Designing a nanobody against a mycobacterial NTF2 family protein

The target is a nuclear transport factor 2 (NTF2) family protein from Mycobacteriaceae, or possibly one domain of it.

Target sequence: MGTSEELIALEQRGWEALATSGEAAADFYRHVLDDDIAMVFPGGMSIFDRDAVIASMGGDAWSSFELSDIHVLVPVPDVGIVTYRSTSQRGDQPTYVALVTSVYTRRGNAWRLTLHQQTAA

Starting nanobody: DVQLVESGGGLVQPGGSLRLSCAASGFNLGSYVLGWFRQAPGKEREFIGAILWSDGSPYYAVSEKGRFTISRDNSKNTLYLQMNSLRPEDTAVYYCAAGRLFATPLLSAEFYDYWGQGTLVTVSS

Here is the predicted structure of the unmutated complex.
């Protein structure tokens, strides 16, 4: 599996975990998050505490999601950048559309999520 | 099952201070972002700010000018809004709300899952 395909698969698995349960999401990101991270959400919430992010994965799963317009950049061999549009819905809430950037860093044989940013569309 | 209850609203003179509380019950608060909104008559709900409960980090609306401070007491499951230098335009019903990190664009009220009934703050002479 090439680097681009591997990174897309990792991002997809994260959204699948979010669509399964808060416990599944927490377990996935506990394994995938880098030691030093930045999570940037709409409204100015930037979180740098790895444990706070994992603790905050609770709640109801997404009812559906779709990732589209996916692009991968590999500026150096150990850094991969995935950008895409996410469309998701949970319960009776309006559809949430975001433009997403995720940055992965290779640590040995594994890719670790270093930065995740959502911009609400 | 889950409940948010605001308190501490009332009548205050311009330049005064007021501290609002939001007591939470039935929650695993560590999984939530808790926020404050306000709604003046005839206006849409306006985001004031929010706190990531797990580490206590507060986040404020860009328009916030530092008169308001959000904090929490983890042992009492209570969110606070300290309001200083109050002005007549701060007159509104103040609401607390809870939403999830990956599911809540902070500014957008429609993505918060739980709401209190609100507490009225009136600032006038």
């Amino acid at each position: 599996m090439g680097t681009s395909e591997e990174l897309i698969a990792l991002e997809q698995r994260g959204w699948e975990a979010l669509a399964t349960s808060g416990e599944a999401a927490a377990d996935f990101y506990r394994h995938v998050l880098d030691d030093d991270i930045a999570m940037v959400f709409p409204g100015g919430m930037s979180i740098f505490d790895r444990d706070a992010v994992i603790a905050s994965m609770g709640g109801d799963a997404w009812s559906s999601f779709e990732l589209s317009d996916i692009h991968v950049l590999v500026p150096v061999p150990d850094v991969g950048i995935v950008t895409y549009r996410s469309t998701s819905q949970r319960g009776d809430q309006p559809t949430y559309v975001a433009l997403v950037t995720s940055v992965y860093t290779r640590r040995g044989n594994a890719w670790r999520l270093t930065l995740h940013q959502q911009t609400a569309a | 099952d889950v409940q948010l209850v605001e308190s501490g609203g009332g009548l205050v003179q311009p330049g005064g201070s007021l501290r609002l509380s939001c007591a939470a019950s039935g929650f695993n608060l560590g999984s939530y972002v808790l926020g404050w909104f306000r709604q003046a008559p005839g206006k849409e709900r306006e985001f004031i700010g929010a706190i990531l409960w797990s580490d206590g980090s507060p986040y404020y609306a860009v328009s916030e000018k530092g008169r308001f401070t959000i904090s929490r007491d983890n042992s009492k499951n209570t969110l606070y809004l300290q309001m200083n230098s109050l002005r007549p335009e701060d007159t509104a019903v103040y609401y607390c709300a809870a939403g999830r990190l990956f599911a809540t664009p902070l500014l957008s009220a429609e993505f918060y899952d739980y709401w209190g009934q609100g507490t009225l703050v009136t600032v006038s002479s």

The site has a hydrophobic center, formed by target residues including Leu18, Met39, Phe41, Met45, Ile47 and Met57, bordered by loops carrying Asp49, Asp60 and Arg90. The starting nanobody meets it mainly through CDR3, with support from CDR2 and CDR1. Numbering runs sequentially along each chain and follows no antibody scheme. All structures and binding changes here are computed, and none has been checked by measurement.

1. Leu52Lys + Phe102Glu + Tyr112Glu is likely neutral for binding, relative to the starting nanobody. Binder residue 102 leaves the hydrophobic center to lie against target Asp60 and Arg90, while Lys52 trades the leucine's contact with target Ile47 for hydrogen bonds to the backbone of Ala55 and Met57. Glu112 makes no lasting contact. The nanobody sits differently, so the tie says little about whether the original arrangement tolerates these charges. The start remains the running best.

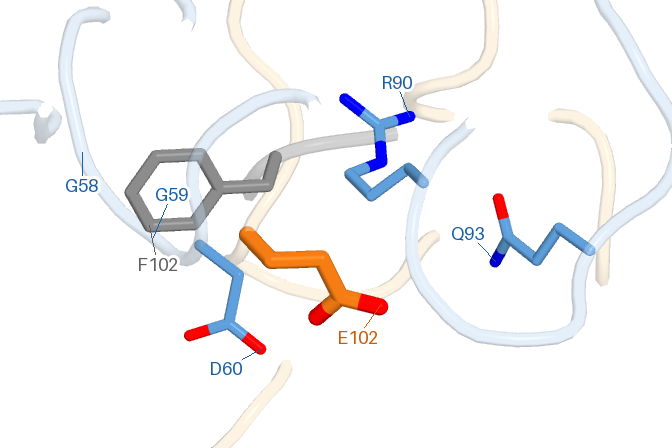
Phe102Glu near target Asp60 and Arg90, with the old binder laid onto the new pose; in close-ups the old side chain is gray, the new one orange and target residues blue. The close-ups each come from a single predicted structure, whose polar contacts are dashed; only those that persist from model to model count as bonds in the text.

2. The Ala103Gly mutant is predicted to bind the target far better. In CDR3, the alanine rests against target Trp62, whereas glycine only grazes Trp62, Arg90 and Tyr96. Next door, the backbone of binder Phe102 gains a hydrogen bond to target Arg90. This lone swap earns the credit, perhaps because losing the methyl group lets the loop settle more comfortably. The mutant becomes the running best.

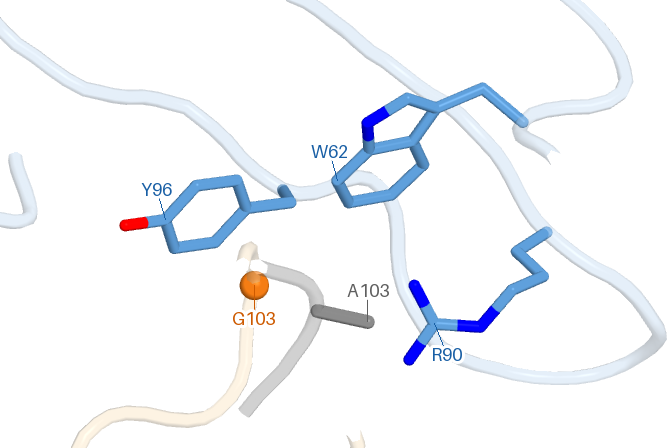
Ala103Gly beside target Trp62, Arg90 and Tyr96.

3. For Arg100Gly + Thr104Gly + Leu107Arg, the binding outlook is likely positive. Removing binder Arg100 gives up contacts with target Gly59 and Asp60, but also takes a positive charge away from target Arg90. Binder position 104 touches only lightly before and after, and Arg107 now hydrogen bonds to the backbone of target Gly43. In CDR1, Ser31 gains hydrogen bonds to target Ala55 and Gly58, and Tyr32 settles against that glycine. Charge relief, loop freedom and the new bonds could each contribute. All three CDR3 swaps are carried forward.

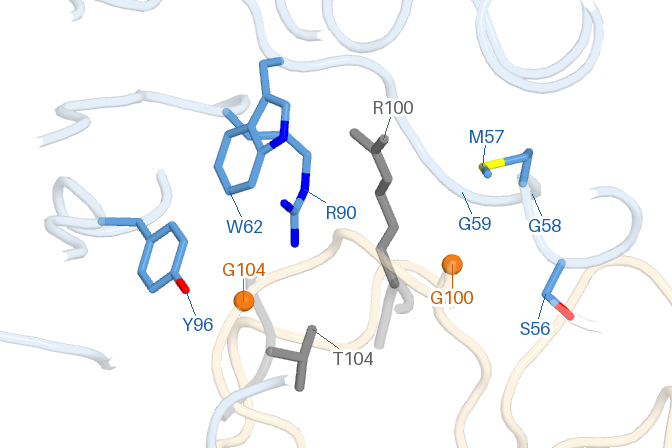
Arg100Gly and Thr104Gly with target Gly58, Gly59, Trp62, Arg90 and Tyr96.

4. Ser31Thr + Phe102Ile + Pro105Leu is likely very detrimental to binding, relative to the running best. Binder Phe102 nestles among target Leu18, Tyr29, Met39, Phe41 and Met57. Isoleucine keeps only Leu18 of these and shifts toward the target's Asp60 loop. Thr31 loses the bond to target Ala55, while Leu105 keeps the proline's partners. I suspect that the shorter, branched side chain fills the pocket poorly, though the swaps cannot be separated.

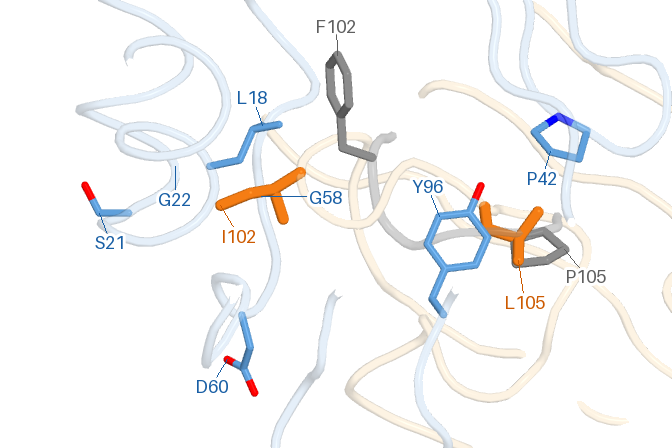
Phe102Ile and Pro105Leu with target Leu18, Pro42, Asp60 and Tyr96.

5. The Gly30Tyr + Asp113Arg + Tyr114Gly mutant is expected to bind far worse. In CDR3, Asp113 forms a salt bridge with target Arg90 and hydrogen bonds to the backbone of target Asp60, despite their like charges. Arginine pairs with Asp60 but gives up those other interactions. Tyr30 adds no firm contact, Gly114 loses a faint one, and CDR1 loosens its hold on target Ala55 and Gly58. The new salt bridge apparently does not repay what is disturbed.

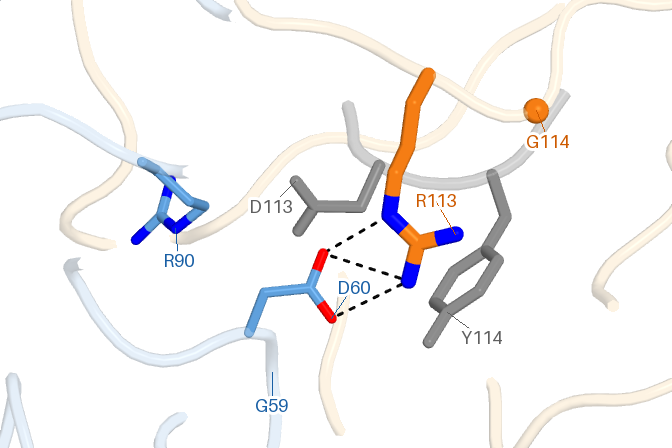
Asp113Arg and Tyr114Gly near target Gly59, Asp60 and Arg90.

6. For Tyr32Asn + Leu101Met + Gly104Leu, the predicted binding outlook is strongly negative. In the running best, binder Tyr32 lies on target Gly58, and binder Leu101 fits among target Phe41, Met45, Ile47, Val53 and Ser56. The mutant cannot be placed reliably, so there are no new contacts to explain the result. Leucine at 104 might crowd CDR3, but that is conjecture.

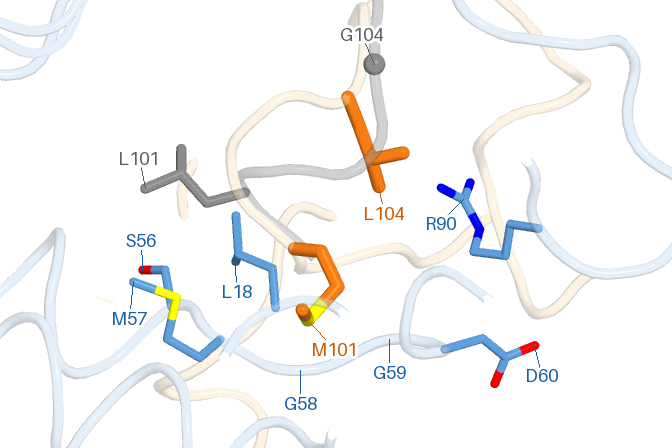
Leu101Met and Gly104Leu, laid onto the earlier design's pose, near target Leu18, Ser56, Met57 and Arg90.

7. Asp55Arg + Tyr59Ile + Leu106Tyr is likely to harm binding greatly, compared with the running best. In CDR2, Arg55 turns a like-charge approach to target Asp49 into a salt bridge, and Ile59 keeps target Met45 but loses Gly44. In CDR3, Tyr106 spreads across target Pro42 through Met45 and makes new hydrogen bonds, at the cost of the leucine's main-chain bond to Pro42. Much of this looks attractive, and the contacts do not explain so large a drop.

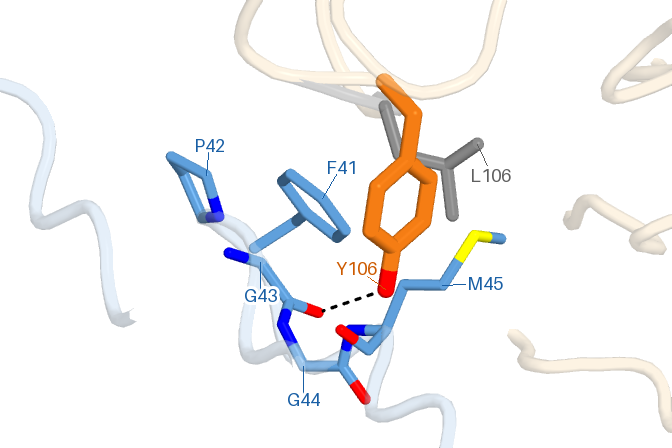
Leu106Tyr alongside target Phe41 through Met45.

8. The Pro105Leu + Arg107Gly + Glu110Arg mutant is modelled as binding far worse. Within CDR3, Leu105 reaches further to target Ala120, but Gly107 abandons target Gly43, and position 110 exchanges its backbone bond to target Arg90 for a bond to Pro94. Binder Ser31 and Ser54 also lose hydrogen bonds. These losses, along with a new positive charge in the region of target Arg90, may account for the decline.

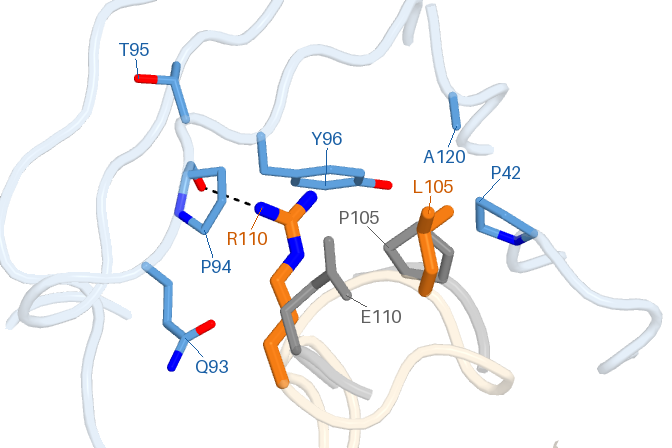
Glu110Arg and Pro105Leu with target Pro42, Gln93, Pro94, Tyr96 and Ala120.

9. For Asp55Asn + Gly100Gln + Leu101Met, the binding outlook is likely negative. Asn55 replaces a like-charge approach to target Asp49 with a hydrogen bond, and Gln100 reaches the backbone of target Asp60. Met101, however, loses target Met45 and the main-chain bond to Ser56 while picking up Met57. Binder Phe102 also slips off target Tyr29. A poorer fit in the hydrophobic center may outweigh the gains at its edge.

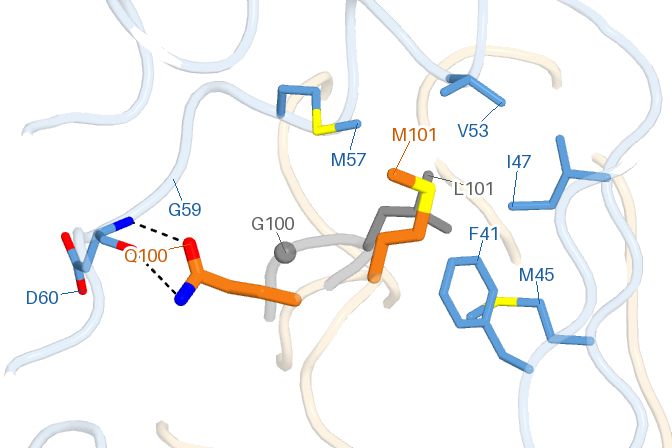
Leu101Met and Gly100Gln with target Phe41, Met45, Ile47, Met57 and Asp60.

10. Ser31Gly + Ser54Ala + Glu110Arg is likely detrimental to binding, relative to the running best. Removing the hydroxyls at binder positions 31 and 54 costs hydrogen bonds to target Ala55 and Ser56, respectively. Arg110 keeps target Pro94 but loses Gln93 and the bond to Arg90. A new hydrogen bond from binder Tyr114 to target Asp60 seems too little to compensate.

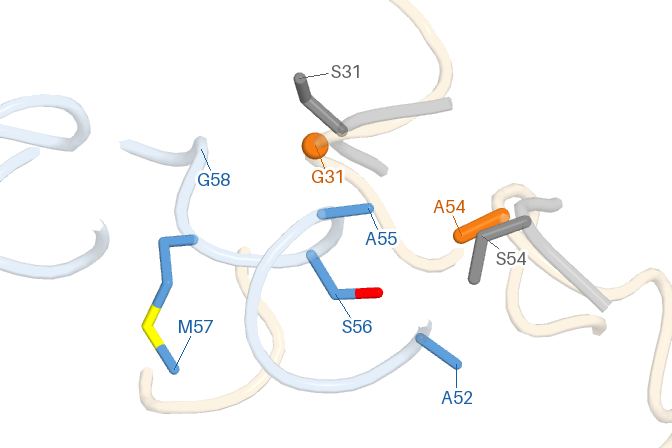
Ser31Gly and Ser54Ala near target Ala52, Ala55, Ser56 and Gly58.

11. The Ser54Gln + Gly100Lys + Tyr112Phe mutant is predicted to bind far worse. Beforehand, binder Ser54 fits against target Ala52 and bonds to Ser56, while binder Gly100 and Tyr112 only skim the surface. No dependable complex emerges for the mutant, so the cause stays open. Lysine may restore an unwelcome positive charge near target Arg90.

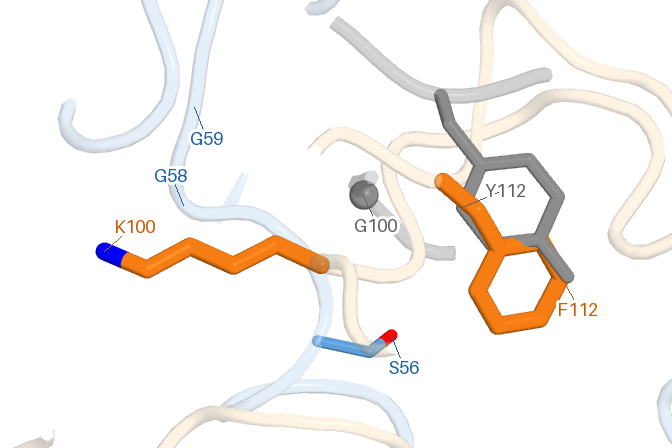
Gly100Lys and Tyr112Phe with target Ser56, Gly58 and Gly59.

12. For Ser31His + Leu101Asp + Phe102Ser, the computed binding outlook is strongly negative. Binder Leu101 and Phe102 normally cover the hydrophobic center, and Ser31 bonds to the target backbone nearby. The mutant's placement is again too uncertain to interpret. Chemically, burying aspartate among nonpolar groups should be costly, and serine is too small to replace an aromatic ring.

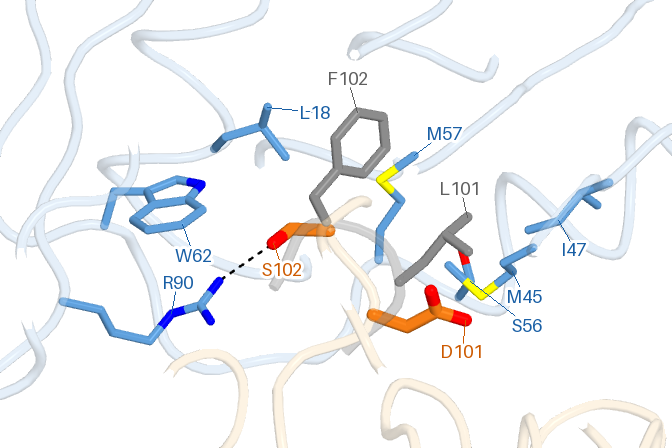
Phe102Ser and Leu101Asp with target Leu18, Met45, Ile47 and Met57.

13. Ser54Ala + Asp55Asn + Pro105Asn is likely beneficial for binding, relative to the running best. Ala54 stays against target Ala52 without the bond to Ser56, and Asn55 hydrogen bonds to target Asp49. Asn105 keeps target Pro42 but releases Tyr96, and binder Gly103 loses a backbone bond to target Arg90. Relief of repulsion at Asp49 is a plausible reason for the gain. Still, both CDR2 swaps appear in earlier losing mutants, and none of the three is tested alone. This becomes the running best.

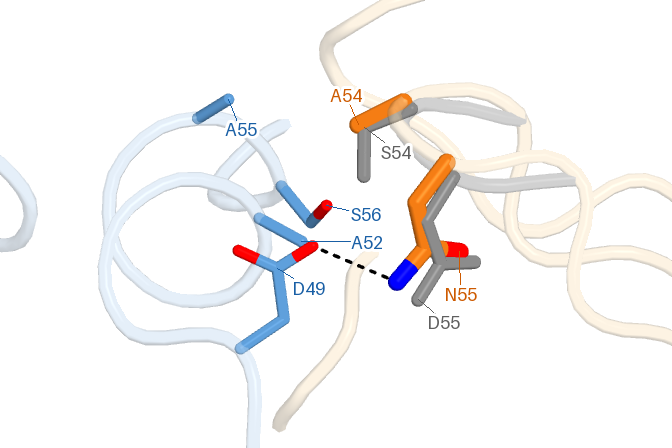
Ser54Ala and Asp55Asn beside target Asp49, Ala52, Ala55 and Ser56.

14. The Ala54Pro + Phe102Ile + Asn105Asp mutant is expected to bind far worse. Once more, Ile102 retains only Leu18 of the target's pocket, this time leaning toward Trp62 and Arg90. Pro54 and Asp105 keep their predecessors' partners, but binder Asn55 loses target Asp49 and Ala52. The repeat strengthens my suspicion of isoleucine, although proline may also distort CDR2.

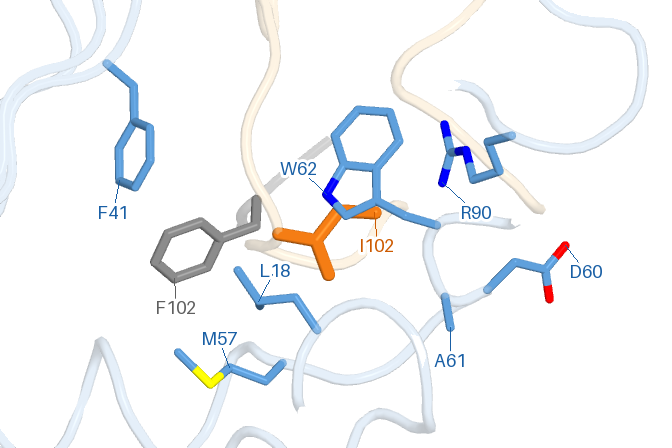
Phe102Ile with target Leu18, Phe41, Met57, Trp62 and Arg90.

15. For Tyr59Arg + Phe102Tyr + Glu110Ala, the binding outlook is likely negative. Tyr102 preserves the phenylalanine's pocket contacts, and Arg59 keeps target Met45 while bonding to the backbone of Ser46. Ala110 loses target Pro94, binder Asn55 its bond to target Asp49, and binder Phe111 its contact with target Met45. These losses, or the cost of a hydroxyl in a largely nonpolar pocket, could explain the result.

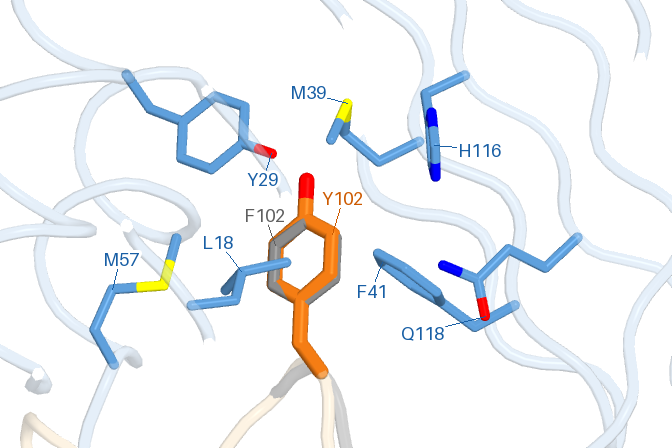
Phe102Tyr among target Leu18, Tyr29, Met39, Phe41 and Met57.

The best design overall is mutant 13, which is predicted to bind far better than the start and has a confidently modelled interface. It carries Ser54Ala + Asp55Asn + Arg100Gly + Ala103Gly + Thr104Gly + Pro105Asn + Leu107Arg.

Final nanobody: DVQLVESGGGLVQPGGSLRLSCAASGFNLGSYVLGWFRQAPGKEREFIGAILWANGSPYYAVSEKGRFTISRDNSKNTLYLQMNSLRPEDTAVYYCAAGGLFGGNLRSAEFYDYWGQGTLVTVSS

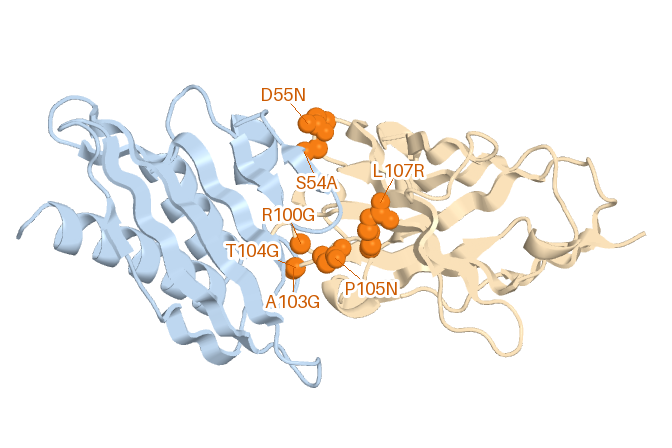
The whole final complex, with the target pale blue, the binder pale orange and side chains that differ from the start as orange spheres.

The predictions favor a binder that covers the target's hydrophobic center with Leu101 and Phe102, flanked by glycines at 100, 103 and 104. Only Gly103 has its benefit shown in isolation. Around this core, they favor Ser31 and Arg107 for hydrogen bonds to the target backbone, a small residue at 54, and neutral Asn55 facing target Asp49. Binder Tyr59, Leu106 and Phe111 supply nonpolar surface against target Met45, while acidic Glu110 and Asp113 suit the region around target Arg90.

The predictions argue against replacing binder Leu101 or Phe102, even conservatively, against long side chains at 100, and against arginine at 110 or 113. These warnings come from combined swaps, so each is provisional. New salt bridges or hydrogen bonds at the rim do not by themselves ensure better predicted binding.